Biochemist: The target is a MarR family transcriptional regulator from Sphingobacteriaceae: MALYRKECMPLGRNAIEVMLYAYGKPGITLSEVSRNLLHCNISQTKRTINTLVSKGVFWSFGYGKKGKPKRFYLSEEGNKHASVYLSFLNAE

The starting nanobody, numbered sequentially along its chain, is: EVQLVESGGGLVQAGGSLRLSCAASGSTSNFDDVGWYRQAPGKQRVVVASIDDDGETGYSNSVKGRFTISRDNAKNTVYLQMNSLKPEDTAVYYCWLLINDRNYYWGQGTQVTVSS

The predicted pose of the binder on its target:
């Protein structure tokens, strides 16, 4: 039986790509990310972003309404993480 | 077309307060979200507060509890009340607005400097 906390999960590949996509942008939506980056269905995109919100990488507020998509904003912690990953990508 | 003018920035001691204002003119009745970014020297712009047309608000963790965003729809003006200011809050603050889910507008920015 697992004796450790499961909510302390590491970031996945899709999570890293979403974070880098959001770097330098004011806000992103699920449909934008699903369409332009992950090319996967919106429920998979939603799972990825919700995990990032729970880890404090993104923040958002309220519930989306018909015709008004919910926006997700990269946190200051998220910006720090993205800049570290970008430095690794650019080190070569 | 839409124009944004920020005001209220300046130099303040740590622990102090400032109130930023952003007056919007033009066709602003259709905007989705309005908010404030800040950009510290050598860093990317980070959204610190947002408010939607229903009055729902959101804040980054670094400012939650200290900053309050509000809007006066009659005046097409957005405010950022900044309390308990820290040297880490030093940045150029930009208001922004979003129209039709894709058109972002932002102003020239106002400098906030918090001395220790």

Structural biologist: Every structure and outcome here is computed, and none has experimental support.

Biochemist: How would Gly58→Val + Tyr59→Arg + Trp96→Lys change the interaction? The binder's Gly58 and Tyr59 graze target Trp59, and its Trp96 rests on target Tyr73.

Structural biologist: It is predicted to weaken it severely, with no reliable binding arrangement. Putting positive charges near the target's aromatic rings may be costly, as may filling the glycine's space.

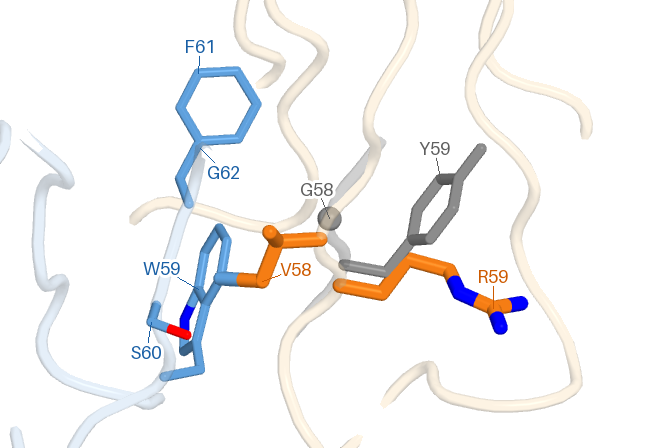
Gly58→Val and Tyr59→Arg near target Trp59 and Phe61, with old side chains gray, new ones orange and target residues blue. Dashes in these pictures mark polar contacts in a single prediction; the discussion ignores those that don't recur across predictions.

Biochemist: Describe the change in predicted affinity from Asp33→Val + Asp52→Asn + Asp53→Glu. These aspartates respectively hydrogen-bond to target Tyr73, lie against Phe61 and pair with Lys68.

Structural biologist: Predicted affinity rises, making this variant the incumbent. Val33 gives up the hydrogen bond, Asn52 stays on target Phe61, and Glu53 adds packing to its salt bridge with Lys68. Removing charges beside aromatic rings plausibly helps, since burying a carboxylate costs it its water.

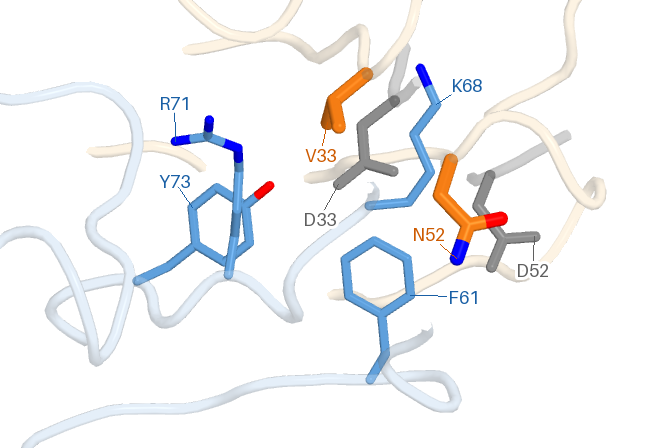
Asp33→Val and Asp52→Asn with target Phe61, Lys68, Arg71 and Tyr73.

Biochemist: Would Val33→Gly + Asn52→Asp + Ile99→Leu + Asp101→Glu hurt binding? Val33 brushes target Arg71 and Tyr73, Asn52 meets Phe61, Ile99 has no steady contact, and Asp101 pairs with Arg71.

Structural biologist: Yes, it's predicted to hurt badly, and the model cannot place the binder with confidence. Restoring charge beside target Phe61 and loosening CDR1 with glycine are both suspects.

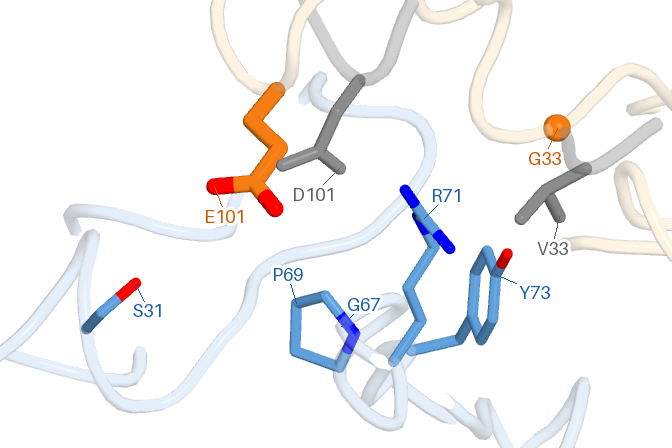
Asp101→Glu and Val33→Gly near target Pro69, Arg71 and Tyr73.

Biochemist: How would binding shift with Ser50→Leu + Glu56→Ile + Trp96→Tyr + Asp101→Ala? Ser50 touches target Phe61 and hydrogen-bonds to Tyr73. Glu56 meets target Phe61 and Gly62, Trp96 meets Pro26 and Tyr73, and Asp101 pairs with Arg71.

Structural biologist: It would probably not shift, so the incumbent stays. Leu50 reaches target Trp59 as well as Phe61 and Tyr73, but Ile56 makes only glancing contact, Tyr96 loses Tyr73, and Ala101 trades its salt bridge for a backbone hydrogen bond. Gains and losses may cancel.

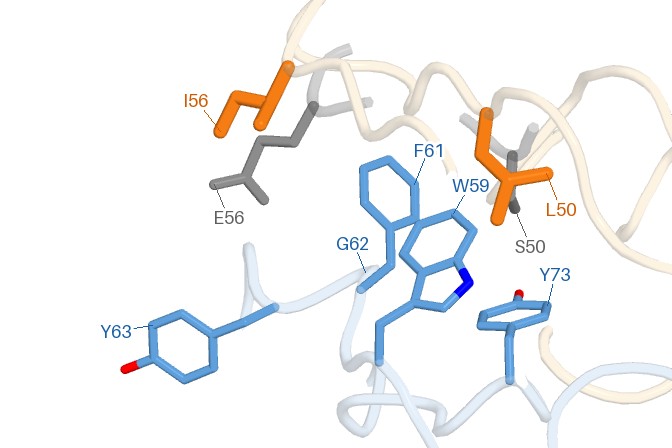
Ser50→Leu and Glu56→Ile with target Trp59, Phe61, Tyr63 and Tyr73.

Biochemist: What would Val34→Met + Gly55→Asp + Leu98→Glu + Ile99→Lys do to the interaction? Only Leu98 has a steady contact, against target Arg71.

Structural biologist: It is predicted to strengthen it, and all four carry forward. Glu98 forms a salt bridge with target Arg71, while the other three remain without partners. Binder Arg102 also gains a hydrogen bond to the target's Gly27 backbone. Matching the arginine's charge is a likely contributor, though it isn't isolated.

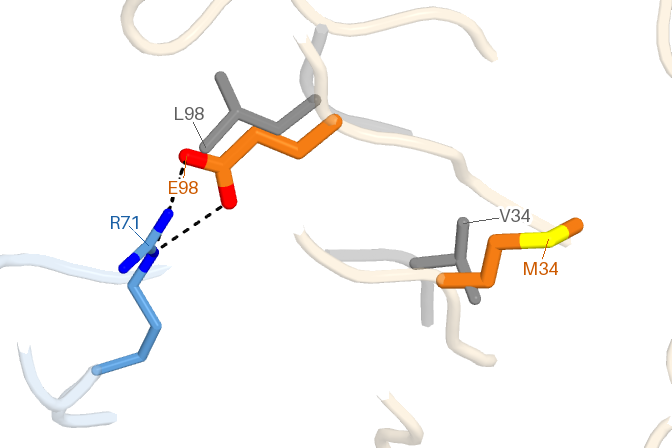
Leu98→Glu and Val34→Met, shown with target Arg71.

Biochemist: How does predicted affinity respond to Val33→Leu + Glu56→Asp + Glu98→Asp + Arg102→Ser? Val33 lies against target Phe61 and Arg71, Glu56 against Tyr63, and Glu98 pairs with Arg71. Arg102 bonds to target Gly27 and Glu32, despite Arg71's like charge nearby.

Structural biologist: Predicted affinity falls sharply. Leu33 and Asp98 keep their partners and Asp56 moves to target Phe61, but Ser102 holds nothing. Losing the arginine's hydrogen bond and salt bridge seems the likeliest cause.

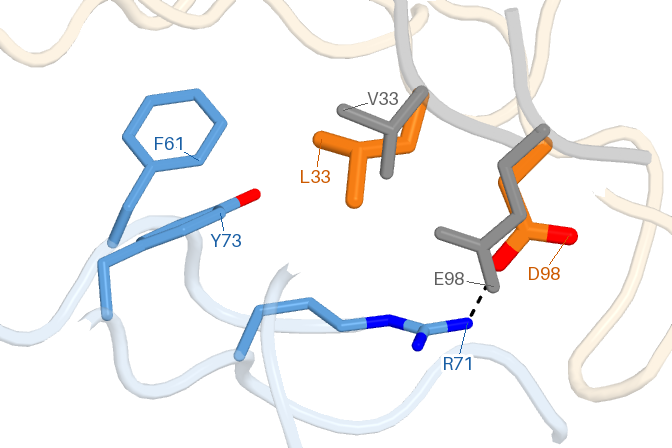
Val33→Leu and Glu98→Asp with target Phe61, Arg71 and Tyr73.

Biochemist: Would Glu53→Ser + Asp54→Glu + Tyr104→His hurt how it sticks? Glu53 pairs with target Lys68, Asp54 with both Lys65 and Lys68, and Tyr104 rests on Pro26.

Structural biologist: Yes, it's predicted to hurt a lot. His104 keeps target Pro26, but Ser53 only skims Lys68 and Glu54 pairs with Lys65 alone. Both salt bridges to Lys68 vanish, suggesting that this lysine-rich loop needs well-placed acids.

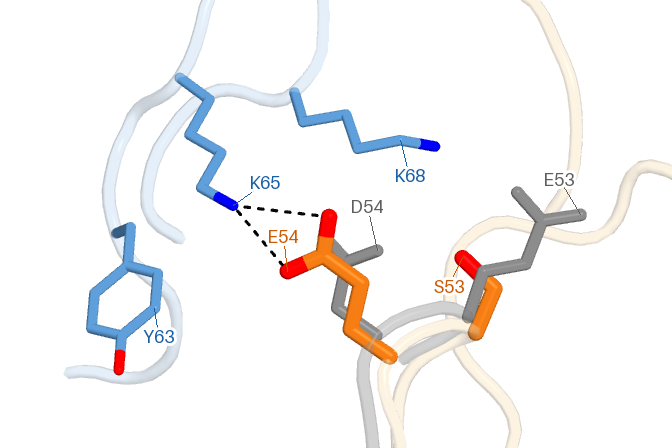
Asp54→Glu and Glu53→Ser with target Tyr63, Lys65 and Lys68.

Biochemist: How would binding shift with Ser50→Ala + Thr57→Gly + Tyr59→Phe? Ser50 has its contacts with target Phe61 and Tyr73, while the other two graze Phe61 and Trp59 respectively.

Structural biologist: It would likely stay about level, and nothing carries forward. Ala50 still fits against both rings without the hydrogen bond, so the serine's hydroxyl looks dispensable. Gly57 and Phe59 remain peripheral.

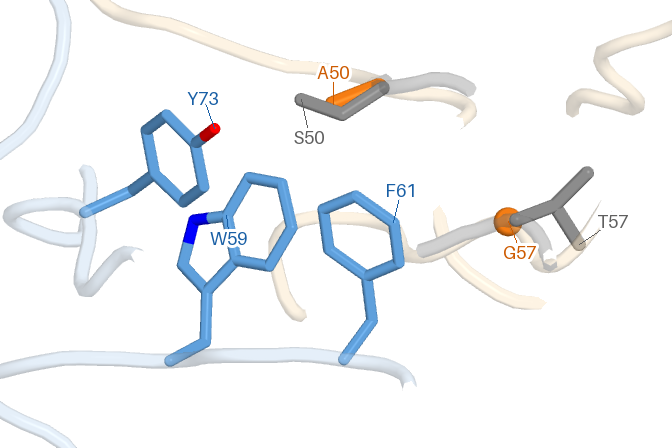
Ser50→Ala and Thr57→Gly with target Trp59, Phe61 and Tyr73.

Biochemist: How would Ser50→Arg + Glu56→Ser + Arg102→Met + Tyr104→Arg change the interaction? In order, the old residues touch target Phe61 and Tyr73, Tyr63, Gly27 and Glu32, and Pro26.

Structural biologist: It is predicted to weaken it drastically, leaving no trustworthy complex. A long, charged Arg50 may not fit among the rings, and methionine cannot supply Arg102's polar bonds.

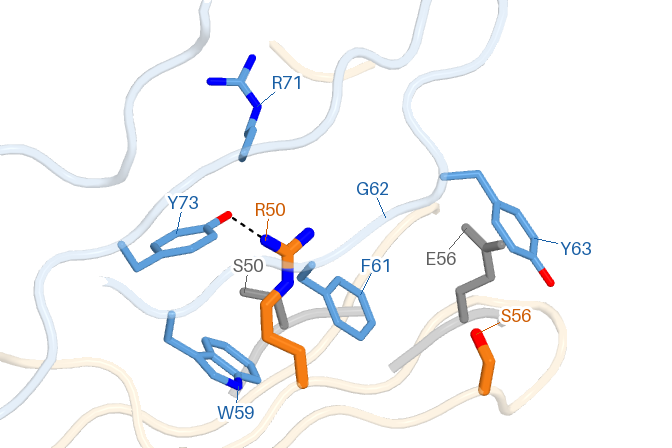
Ser50→Arg and Glu56→Ser near target Trp59, Phe61, Tyr63 and Tyr73.

Biochemist: Describe the predicted effect of Val33→Ala + Arg102→Asp. Val33 contacts target Phe61 and Arg71, and Arg102 holds Gly27 and Glu32.

Structural biologist: Predicted affinity falls. Ala33 only brushes target Arg71 and Tyr73, and Asp102 finds no partner. An acid might seem suited to nearby Arg71, but it forfeits both bonds and may be repelled by target Glu32.

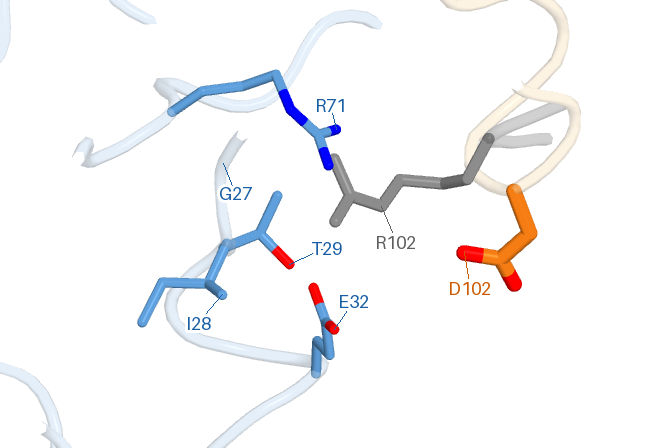
Arg102→Asp near target Gly27, Glu32 and Arg71.

Biochemist: Would Ser50→Asn + Asn52→Pro + Asp54→Tyr + Tyr59→Ser hurt binding? Ser50 and Asn52 lie on target Phe61, with Ser50 also bonding to Tyr73. Asp54 bridges the two target lysines, and Tyr59 skims Trp59.

Structural biologist: Yes, it's predicted to hurt considerably. Asn50 keeps the hydrogen bond, but Pro52 moves to target Gly62, Tyr54 forms no salt bridges, and binder Glu53 loses its bridge too. The lysine loop probably suffers most, and proline may distort CDR2.

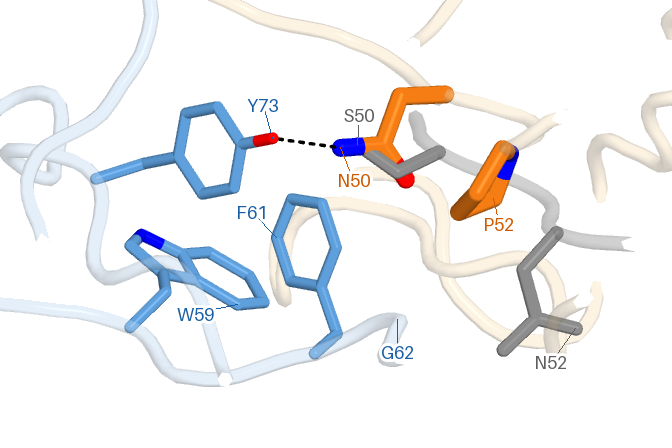
Ser50→Asn and Asn52→Pro with target Phe61, Gly62 and Tyr73.

Biochemist: How would binding shift with Ser29→Ile + Tyr59→Trp? Ser29 has no steady contact, and Tyr59 just reaches target Trp59.

Structural biologist: It would probably strengthen, and this variant becomes the incumbent. Neither new side chain adds a contact, so the gain has no direct explanation. Elsewhere, binder Arg45 settles against target Gly24, and Glu53 switches its salt bridge to Arg71 while packing against Lys68.

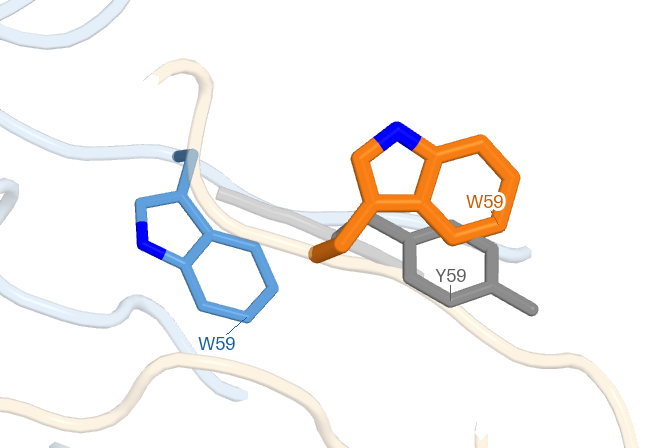
Tyr59→Trp on the binder, beside the target's Trp59.

Biochemist: How would Arg102→Glu + Tyr104→Ile change the interaction? Arg102 still holds target Gly27 and Glu32, and Tyr104 lies on Pro26.

Structural biologist: It is predicted to weaken it. Ile104 keeps target Pro26, but Glu102 makes no lasting contact, and a regained salt bridge from binder Asp101 to Arg71 doesn't compensate. Again, the arginine's bonds seem to outweigh any repulsion.

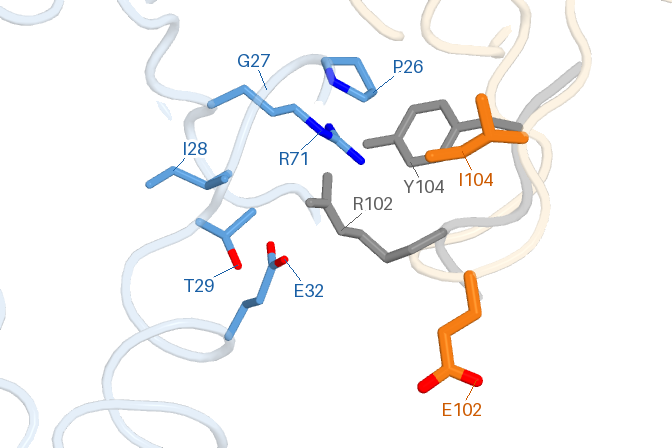
Arg102→Glu and Tyr104→Ile with target Pro26, Gly27, Glu32 and Arg71.

Biochemist: What happens to predicted affinity with Ile51→Thr + Glu53→Gln + Gly58→Tyr + Tyr104→Arg? Ile51 and Gly58 graze target Phe61, Glu53 engages Lys68 and Arg71, and Tyr104 meets Pro26.

Structural biologist: Predicted affinity falls steeply, with no dependable placement. Removing an acid and adding an arginine probably suits this lysine- and arginine-rich surface poorly, and Tyr58 may lack room.

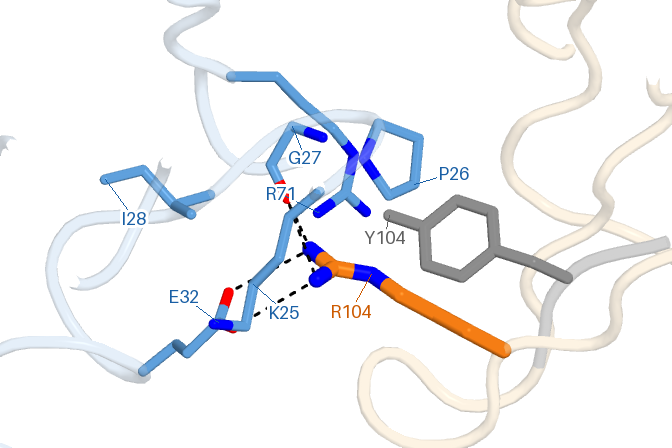
Tyr104→Arg near target Lys25, Pro26 and Arg71.

Biochemist: Would Ser50→Asp + Asp54→Tyr hurt binding? Ser50 sits against target Phe61 and Tyr73, and Asp54 pairs with Lys65 and Lys68.

Structural biologist: Yes, it's predicted to hurt greatly. Asp50 keeps the serine's contacts, but Tyr54 merely leans on target Lys68. The binder shifts, breaking its Arg38 salt bridge to target Glu76. In effect, a charge moves from the lysines to the rings, where it is probably harder to accommodate.

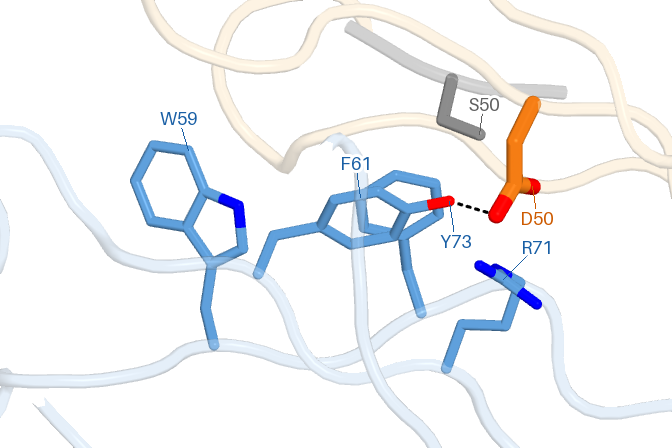
Ser50→Asp with target Trp59, Phe61, Arg71 and Tyr73.

Biochemist: How would binding shift with Ser50→Arg + Glu53→Tyr + Gly58→Lys? Ser50 contacts target Phe61 and Tyr73, Glu53 contacts Lys68 and Arg71, and Gly58 skims Trp59 and Phe61.

Structural biologist: It would likely weaken greatly, and no convincing complex emerges. Two long, positive side chains may crowd the aromatic patch, while tyrosine cannot replace the salt bridge.

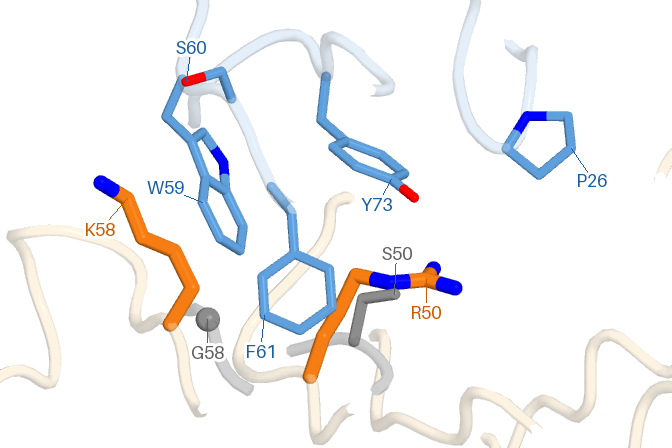
Ser50→Arg and Gly58→Lys near target Trp59, Phe61 and Tyr73.

Biochemist: How would Asp54→Ala + Gly58→Asp change the interaction? Asp54 pairs with both target lysines, and Gly58 lies close to Trp59 and Phe61.

Structural biologist: It is predicted to weaken it severely, again without a reliable placement. Alanine cannot pair with lysine. Valine, tyrosine, lysine and now aspartate at binder position 58 all accompany this result, hinting at a lack of space, though none appears alone.

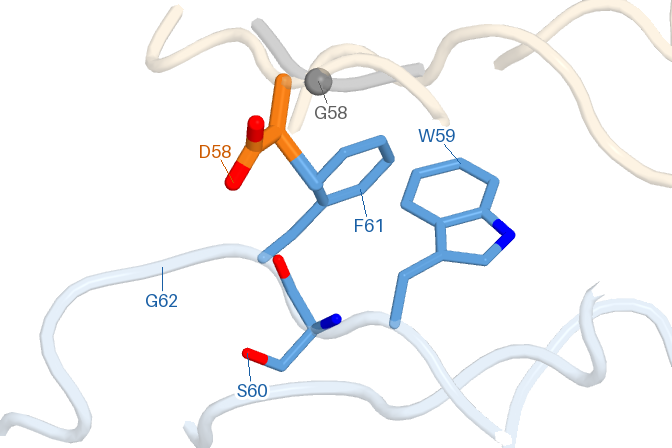
Gly58→Asp near target Trp59, Ser60 and Phe61.

Biochemist: Describe the change in predicted affinity from Ser50→Asp + Glu53→Asp. Ser50 hydrogen-bonds to target Tyr73 beside Phe61, and Glu53 pairs with Arg71 while touching Lys68.

Structural biologist: Predicted affinity falls sharply. Asp50 hydrogen-bonds to target Tyr63 and Tyr73, and Asp53 pairs with Lys68 instead of Arg71. The binder shifts again, losing its framework contacts with target Tyr23, Gly24 and Glu76. Satisfying the acid among the rings may come at their expense.

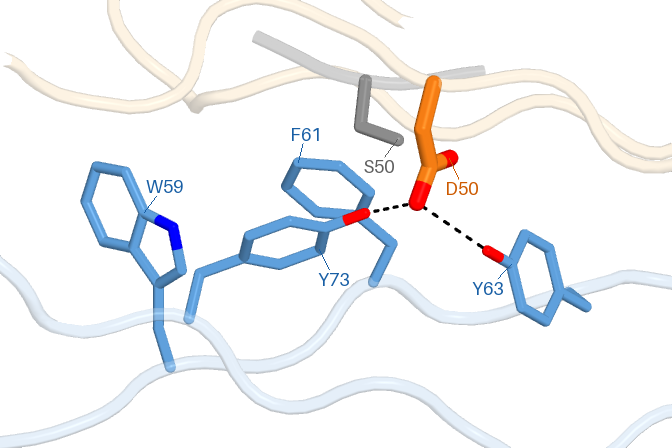
Ser50→Asp with target Phe61, Tyr63 and Tyr73.

Biochemist: Which design is best overall?

Structural biologist: The incumbent carrying Ser29→Ile + Asp33→Val + Val34→Met + Asp52→Asn + Asp53→Glu + Gly55→Asp + Tyr59→Trp + Leu98→Glu + Ile99→Lys. It is predicted to bind far better than the start, with moderate confidence in its interface: EVQLVESGGGLVQAGGSLRLSCAASGSTINFDVMGWYRQAPGKQRVVVASINEDDETGWSNSVKGRFTISRDNAKNTVYLQMNSLKPEDTAVYYCWLEKNDRNYYWGQGTQVTVSS

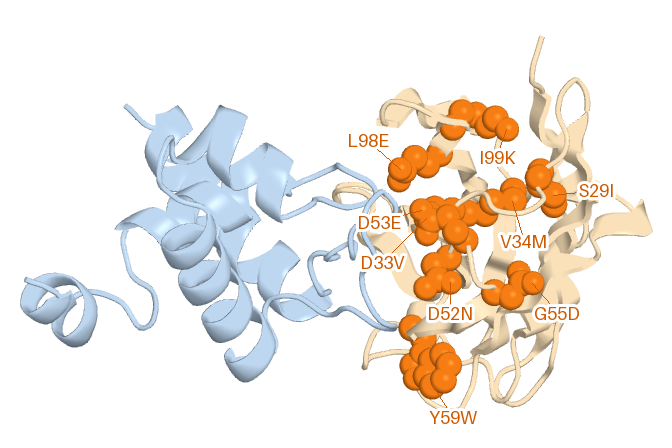
The final complex, with the target pale blue, the binder pale orange and side chains that differ from the start as orange spheres.

Biochemist: What does this target want from a binder?

Structural biologist: The predictions favor acids facing its positive loop: binder Asp54 for target Lys65 and Lys68, and Glu53 and Glu98 for Arg71. They favor binder Arg102 for target Gly27 and Glu32, and Trp96 and Tyr104 against Pro26. The framework also contributes, with Arg38 and Ser62 holding target Glu76, Gln44 and Arg45 meeting Gly24, and Val47 lying on Trp59 and Tyr73.

Around the target's aromatic patch of Trp59, Phe61 and Tyr73, they favor uncharged residues: binder Val33, Asn52, glycine at 58 and serine at 50, where alanine and leucine also appear tolerated. They disfavor a charge at 50, any side chain tried at 58, and replacing Asp54 or Arg102. Because substitutions always come in groups, each preference is an inference.